Client: The site I'm interested in has a phenylalanine on a loop just past a strand, with helices alongside. It belongs to the RNase H type-2 domain of ribonuclease HIII from Chlamydia trachomatis serovar L2b.

The target sequence is: RSRIGVDESGKGDFFGPLCTAGVYASSPQAIEALYKTSICDSKLIPDAKILSLAQNIRSLCACKVITLFPEKYNALYANFQNLNSLLAWTHATIIDNLAPHPAGAVFAISDQFASSERVLLQAVRKKRSDIELIQRHRAEQDVVVAAASILAREAFLSSIHALESQYQIRLLKGASGKVKQRAKEILHNKGQVVLEKVCKTHFKTFNEVLGSGNQ

The starting minibinder, 69 residues long, is: MSEAERRLREILDRMEPSESRRALRREIAAIARIEDEEKREARLHTLLDMVRRYGGSLAQVLKNHEVLV

A model of the two together, with the target as the first chain:
Amino acid sequence: RSRIGVDESGKGDFFGPLCTAGVYASSPQAIEALYKTSICDSKLIPDAKILSLAQNIRSLCACKVITLFPEKYNALYANFQNLNSLLAWTHATIIDNLAPHPAGAVFAISDQFASSERVLLQAVRKKRSDIELIQRHRAEQDVVVAAASILAREAFLSSIHALESQYQIRLLKGASGKVKQRAKEILHNKGQVVLEKVCKTHFKTFNEVLGSGNQ
Amino acid sequence: MSEAERRLREILDRMEPSESRRALRREIAAIARIEDEEKREARLHTLLDMVRRYGGSLAQVLKNHEVLV
């Protein structure tokens, strides 16, 4: 059945953007071709293979990616005041962009990132009344959602490289102690203004880094 | 002119006529209209990375990827 899969990358990463991607598999042939790309366990796929897999996906399916660089992400986060509402907005925007007019039998699958399905459903309904939405845990088991995951990861990696190039710095994935230490180095070497432009400032890590700099 | 912009213009000049070349030209022009220097630089560095990564599929990627800075 023709469907839109949506996923995001960067949600748990202190440095870098939030990237949301959608893939519209509009035919049985497109779905079959996605199964042949070996993306079913997308979290185990190494970064080195992401580029080629993403190019294959784009050759098979319509897609859309939205990348929120850290400065924009931080401004939007302040407006929404919670991550789940921001995620819902990005997912709903992707679904609306990709869905045909009218949607017909096309439906969207997304991960259930909030405890209630209402957050994403309400965001979708503000834009579209005519698309069925399915939310579930481990949605990446669906091959179309897995494809969206690959595109979101590609955008995340690309944006990290762009930030590294712009500010002549090195960034790390995650939010571990190594990430905190790298943030302290950036604060020292480049200043707080640059740090704010490369990280998600609502993370606990940010305040911990500024606190140690004061001490 | 920033180094990122200079590199992009050199790449553009060497490209054969193509959909990707036209898309790159339009994107450079759109970025040049951004007033905030750091936002302009973020877009230029993103575009450089896309040119390096995507080659012949650049036009498709630029069409389908919205970057908000």
């Amino acid at each position: 059945r023709s469907r839109i899969g949506v996923d995001e990358s960067g949600k748990g990463d202190f440095f870098g953007p939030l990237c949301t991607a959608g893939v519209y598999a509009s035919s049985p042939q497109a779905i079959e071709a996605l199964y042949k790309t070996s993306i079913c366990d997308s979290k185990l796929i190494p970064d080195a293979k992401i580029l080629s897999l993403a190019q294959n996906i784009r050759s098979l399916c319509a897609c859309k990616v939205i990348t929120l660089f850290p400065e924009k992400y931080n401004a939007l986060y302040a407006n929404f005041q919670n991550l789940n509402s921001l995620l819902a907005w990005t997912h709903a925007t992707i679904i609306d962009n990709l869905a045909p007019h009218p949607a017909g039998a096309v439906f969207a699958i997304s991960d259930q990132f909030a405890s209630s399905e209402r957050v994403l459903l309400q965001a979708v309904r503000k834009k579209r009344s005519d698309i069925e939405l399915i939310q579930r845990h481990r949605a990446e088991q669906d091959v179309v959602v897995a494809a969206a995951s690959i595109l979101a990861r590609e955008a995340f990696l690309s944006s990290i490289h762009a930030l590294e190039s712009q500010y002549q710095i090195r960034l790390l994935k995650g939010a571990s102690g190594k990430v905190k230490q790298r943030a302290k180095e950036i604060l020292h070497n480049k200043g707080q203004v640059v740090l704010e432009k490369v990280c998600k400032t609502h993370f606990k890590t940010f305040n911990e880094v500024l606190g140690s700099g004061n001490q | 002119m920033s180094e990122a912009e200079r590199r992009l213009r050199e790449i553009l000049d060497r490209m054969e006529p193509s959909e990707s070349r036209r898309a790159l030209r339009r994107e450079i022009a759109a970025i040049a209209r951004i007033e905030d220097e750091e936002k302009r630089e973020a877009r230029l560095h993103t575009l450089l990375d896309m040119v390096r990564r995507y080659g012949g599929s650049l036009a498709q990627v630029l069409k389908n990827h919205e970057v908000l800075v």

Consultant: All the structures and binding effects here are computed, and none is measured. Each variant is compared with the parent, the best design so far.

Client: In the binder's strand, H65 touches target V65, T67 and A155, E66 salt-bridges target K64, and V67 rests on target F69. What would you expect from H65->Y + E66->Y + V67->W?

Consultant: Expect much weaker binding. No reliable bound arrangement emerges, so there are no contacts to interpret. Three consecutive large aromatics may disrupt pairing with the target's strand.

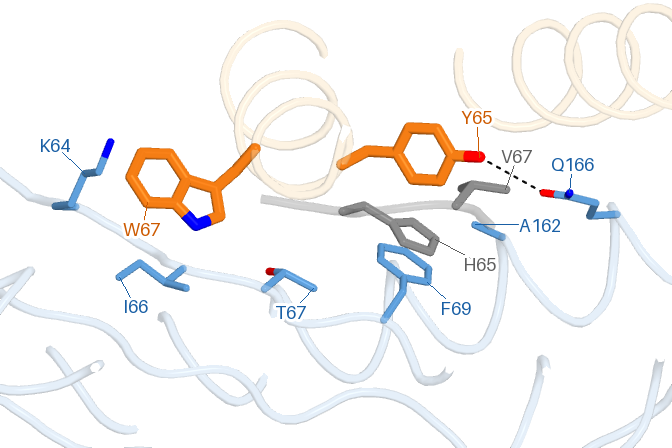
H65->Y and V67->W near target K64, T67 and F69, with the old binder overlaid on the new pose, old side chains gray, new ones orange and target residues blue. These views use one predicted model apiece and draw its polar contacts as dashes; only those that persist from model to model count as bonds in the text.

Client: Binder D49 in helix 3 hydrogen-bonds to target S158, and Q60 in helix 4 to the backbone of target R58. Does D49->S + Q60->T push affinity up or down?

Consultant: Down, by prediction. S49 still bonds to target S158, but T60 has no lasting contact, perhaps because threonine lacks glutamine's reach.

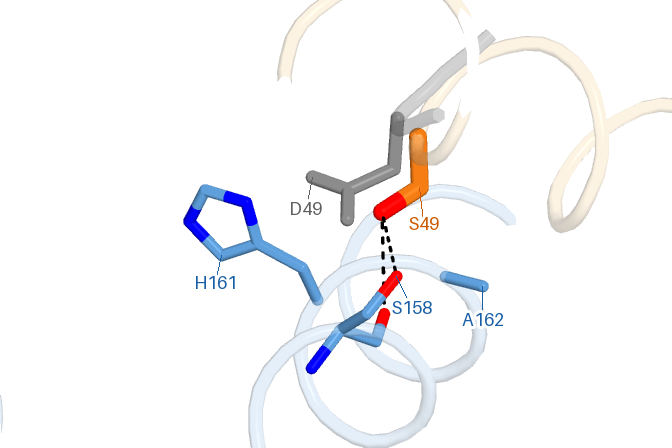
D49->S beside target S158, H161 and A162.

Client: Binder D49 meets target S158, R52 has no regular partner, and V61 leans on target R58. Is D49->S + R52->Y + V61->W worth synthesizing for tighter binding?

Consultant: No, it is predicted to bind far worse. S49 touches target A162, Y52 finds nothing, and W61 only grazes target R58 and E154. Binder E41 and A42 also lose their packing, so the tryptophan's bulk may be unseating the binder.

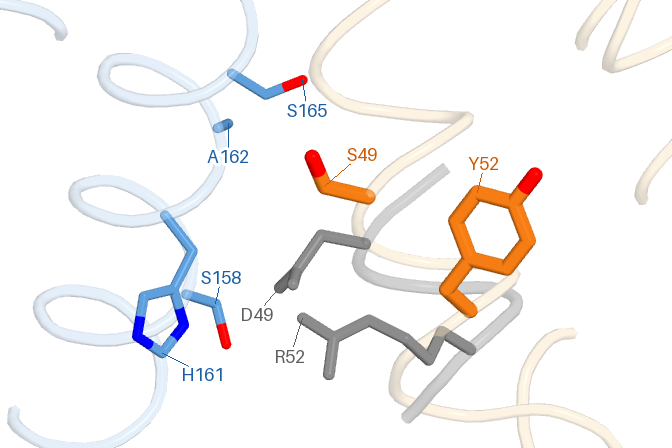
D49->S and R52->Y with target S158, H161, A162 and S165.

Client: Binder E41, V61 and the terminal V69 lie against target Q166, R58 and F69, respectively. True or false: E41->N + V61->M + V69->Y strengthens binding.

Consultant: False; modelled binding gets much weaker. All three keep their partners, while elsewhere binder A42 leaves target F69, and binder R53 and Y54 leave target L51. These shifts don't clearly explain so large a drop.

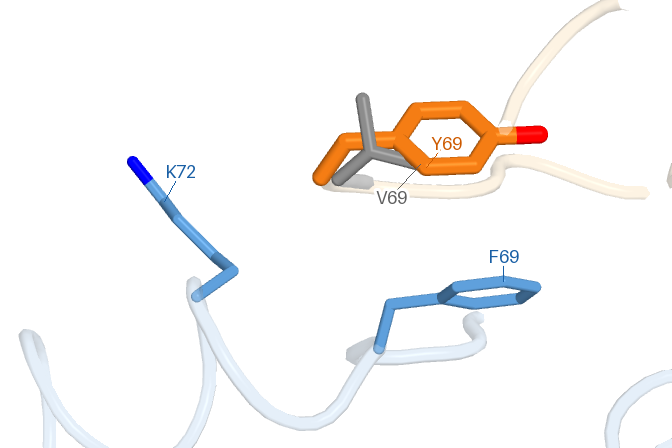
V69->Y beside target F69 and K72.

Client: In helix 3, binder E38 salt-bridges target K197 and bonds through its backbone to target Q166, while D49 sits on target S158. Rate E38->D + D49->V: helps, hurts, or neutral?

Consultant: Helps greatly in the prediction, and this becomes the parent. D38 keeps both polar links, and V49 covers target S158, H161 and A162. Valine probably suits that patch because it can be buried without the cost of stripping water from a charge, though neither change is seen alone.

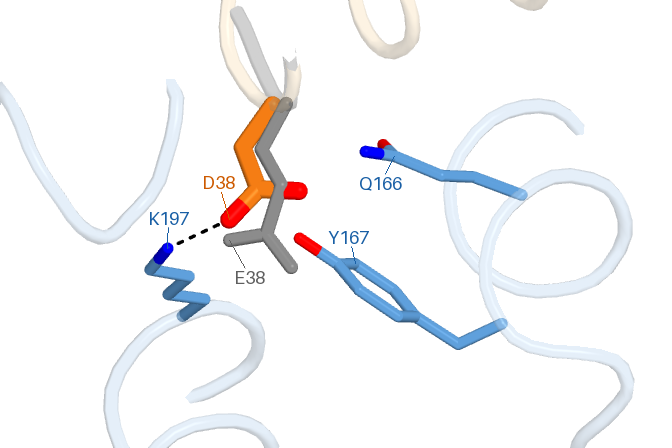
E38->D with target Q166, Y167 and K197.

Client: Binder D38 now pairs with target K197, A42 touches target F69, and N64 meets target C63 and the backbone of target V65. What should I expect from D38->S + A42->L + N64->T?

Consultant: Expect stronger binding, so all three carry forward. S38 hydrogen-bonds to target K197, T64 keeps the old contacts, and L42 spans target F69, A162, L163 and Q166. Leucine plausibly fills a largely hydrophobic space that alanine leaves open.

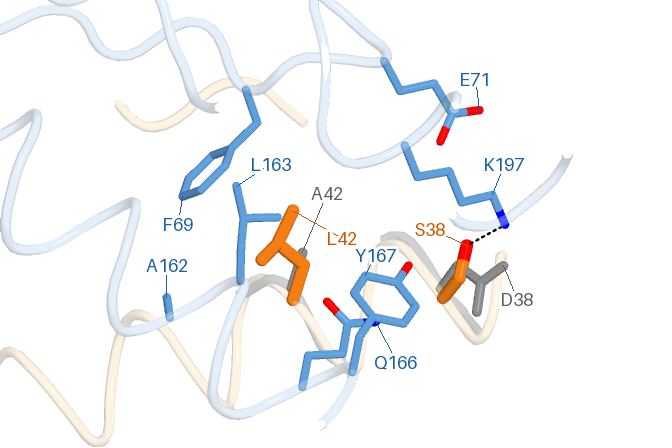
D38->S and A42->L among target F69, A162, L163, Q166 and K197.

Client: With binder S38 on target K197, V49 on the patch around target H161, and T64 on target C63, which way does S38->E + V49->S + T64->G move affinity?

Consultant: Sharply down, as computed. E38 restores the salt bridge, but S49 only bonds to target S158, and G64 keeps its backbone pairing while losing target C63. The lost packing, and perhaps glycine's flexibility, seem to outweigh the charge pair.

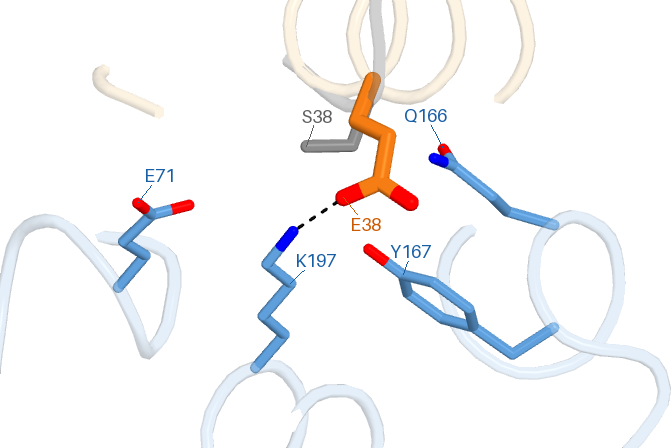
S38->E near target E71, Q166, Y167 and K197.

Client: Binder A32 in helix 2 has no stable contact, and S57 in a loop just brushes target Q55. Is A32->R + S57->N worth making for a tighter hold?

Consultant: Probably not; predicted binding looks unchanged, and the parent stays. R32 finds no partner and N57 still only brushes target Q55, so both seem peripheral.

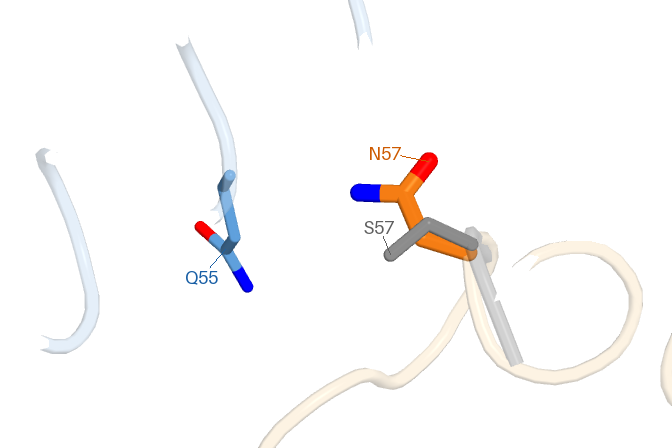
S57->N beside target Q55.

Client: Binder V49 covers target S158, H161 and A162, and T64 touches target C63. True or false: V49->H + T64->Q improves binding.

Consultant: False; computed binding is essentially unchanged. H49 lies on target H161, A162 and S165, and Q64 adds target R58. H49 gains a hydrogen bond to target S165 as binder H45 loses its own, which may be an even trade.

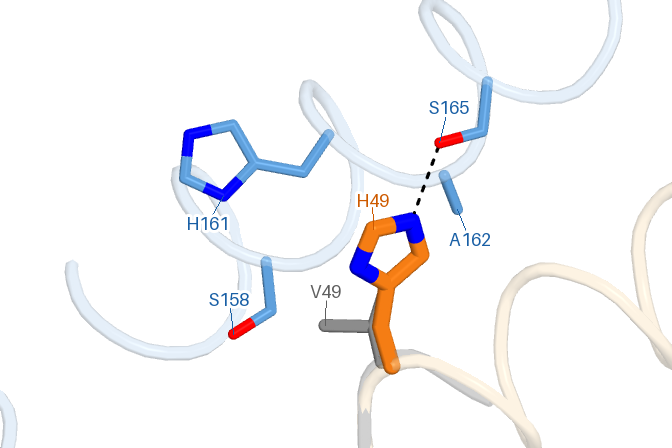
V49->H with target S158, H161, A162 and S165.

Client: Binder Y54 rests on target R58 and hydrogen-bonds to target E154, while K63 has no lasting contact. How would you rate Y54->A + K63->A?

Consultant: Neutral, by prediction. The ring's contacts vanish, but the A54 backbone and binder S57 both bond to target Q55, which may compensate.

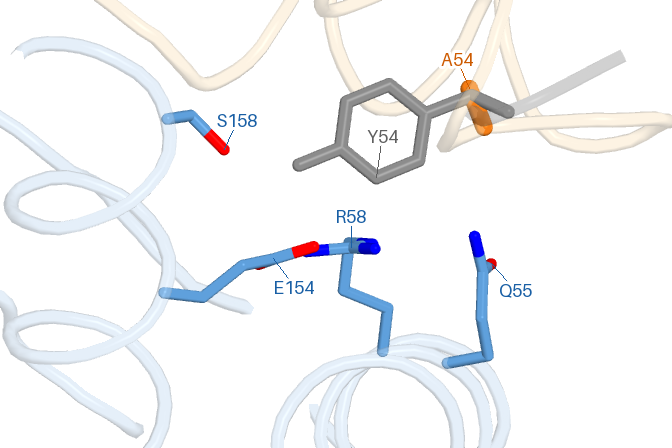
Y54->A near target Q55, R58, E154 and S158.

Client: Binder H45 lies across target A162, S165 and Q166, bonding to the serine. Binder H65 touches target V65, and binder L68 meets target L68 and K72. What would H45->L + H65->Q + L68->M do?

Consultant: Expect weaker binding. All three keep their packing partners, but leucine cannot supply the bond to target S165, and binder S38 loses its bond to target K197. Those polar losses may contribute.

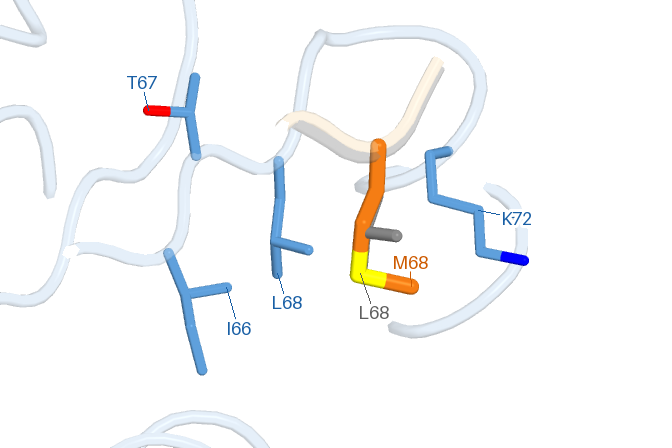
L68->M beside target I66, T67, L68 and K72.

Client: Binder S38 bonds to target K197, T46 skims target F69 and A162, and T64 touches target C63. Does S38->D + T46->V + T64->S raise or lower affinity?

Consultant: Neither, the predictions suggest. D38 salt-bridges target K197 and bonds to target Q166 and Y167, while V46 settles onto target F69 and A162. However, D38 nears the like-charged target E71, and S64 loses target C63, so the effects may cancel.

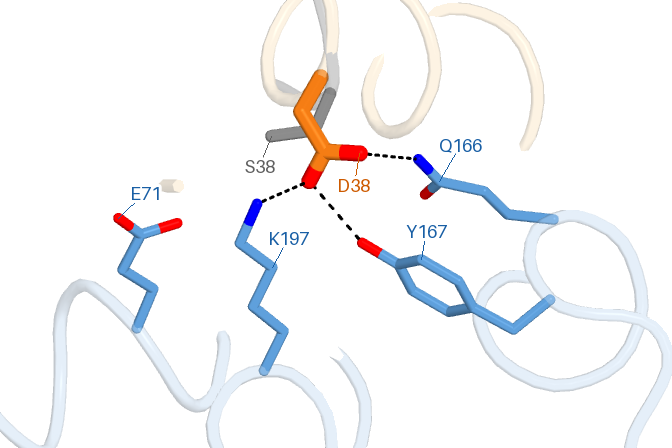
S38->D among target E71, Q166, Y167 and K197.

Client: Binder S38 links to target Q166 and K197, K39 grazes target E71, and V61 leans on target R58. Would S38->N + K39->Y + V61->D be worth synthesizing?

Consultant: No, expect it to bind far worse. The binder has no dependable placement, so contacts can't tell us why. One possibility is that position 61 needs a compact nonpolar group, even beside an arginine.

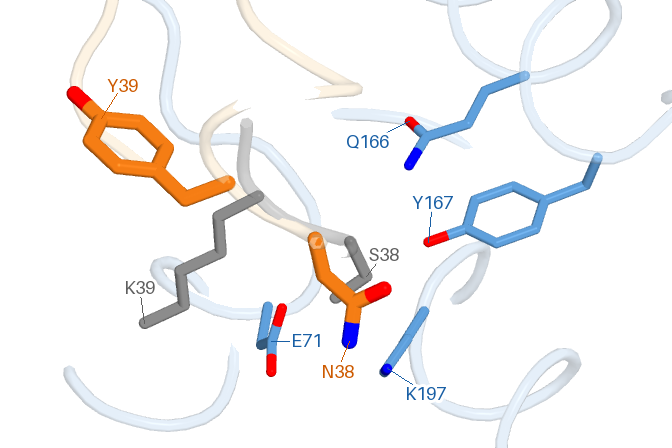
S38->N and K39->Y with target E71, Q166, Y167 and K197.

Client: Along the strand, binder H65 touches target V65, and binder L68 makes backbone bonds with target T67 and F69. True or false: H65->V + L68->T tightens binding.

Consultant: False; predicted binding gets weaker. The new valine only skims target R58 and V65, while T68 keeps the backbone bonds and the packing against target L68 and K72. The shorter side chains probably bury less surface.

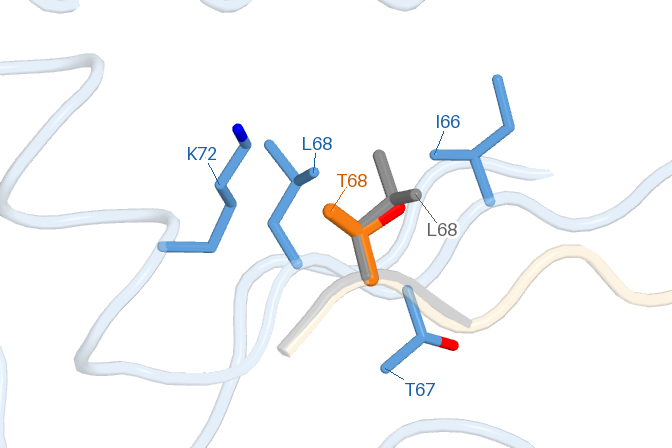
L68->T beside target I66, T67, L68 and K72.

Client: On helix 3, binder H45, R53 and Y54 hydrogen-bond to target S165, H161 and E154, respectively. Does H45->K + R53->S + Y54->R help, hurt, or neither?

Consultant: It hurts modelled binding. K45 bonds to target Q166 instead and loses target A162, while S53 and R54 hardly reach the target. Since the variant with Y54->A holds level, I suspect the other two changes, or the new arginine itself.

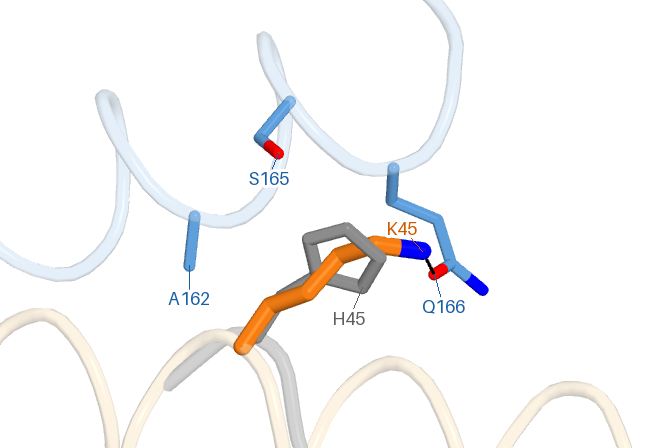
H45->K with target A162, S165 and Q166.

Client: Binder A30 in helix 2 and R52 in helix 3 have no regular partners, and S57 brushes target Q55. What do you expect from A30->E + R52->E + S57->N?

Consultant: Expect slightly stronger binding, so these are kept. None of the new residues holds a contact, though binder Y54 gains target Q55 and binder T64 bonds to target R58. The contacts offer no direct explanation; the more negative charge might play a part.

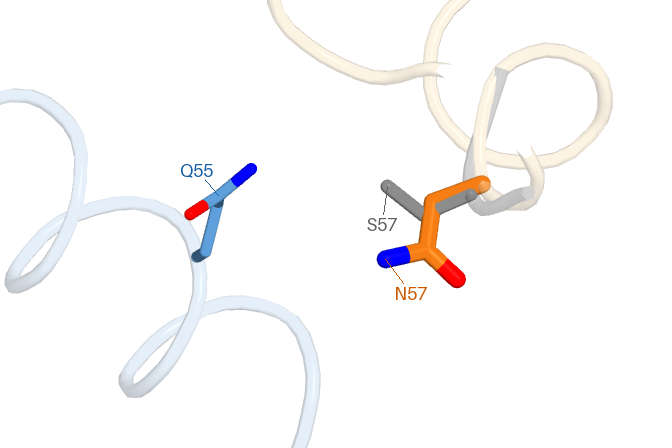
S57->N near target Q55.

Client: Which design comes out best overall?

Consultant: That one, which is predicted to bind far better than the start. It carries A30->E + E38->S + A42->L + D49->V + R52->E + S57->N + N64->T.

Its sequence is: MSEAERRLREILDRMEPSESRRALRREIAEIARIEDESKRELRLHTLLVMVERYGGNLAQVLKTHEVLV

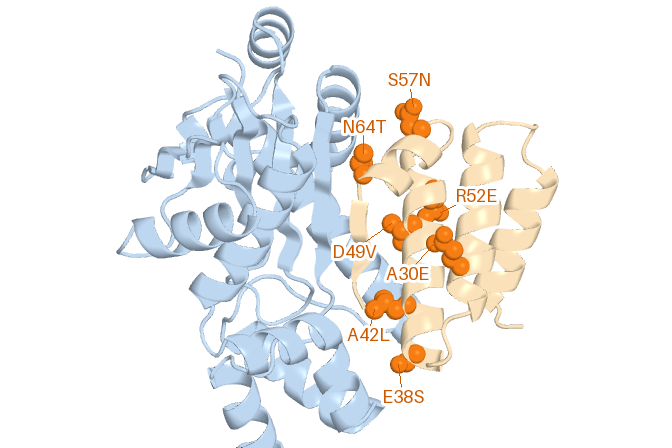
The whole final complex, with the target pale blue, the binder pale orange and side chains that differ from the start as orange spheres.

Client: So what does this target want from a binder?

Consultant: The changes come in groups, so individual preferences are inferences. On binder helix 3, the predictions favor leucine at 42 against target F69 and L163, and a residue at 49 that covers target H161 and A162, such as valine or histidine. Around these they favor polar links: serine or aspartate at 38 for target K197, H45 for target S165, and R53 for target H161. The ring of binder Y54 appears dispensable.

They also favor keeping binder Q60 and a compact V61 against target R58, and pairing the backbone of binder residues 64, 66 and 68 with target V65, T67 and F69. Along that strand, keep binder H65 and L68 for packing and E66 for target K64. Avoid what the poorer variants carry: serine at 49, bulk or charge at 61, glycine at 64, and a strand either crowded with aromatics or trimmed to shorter side chains.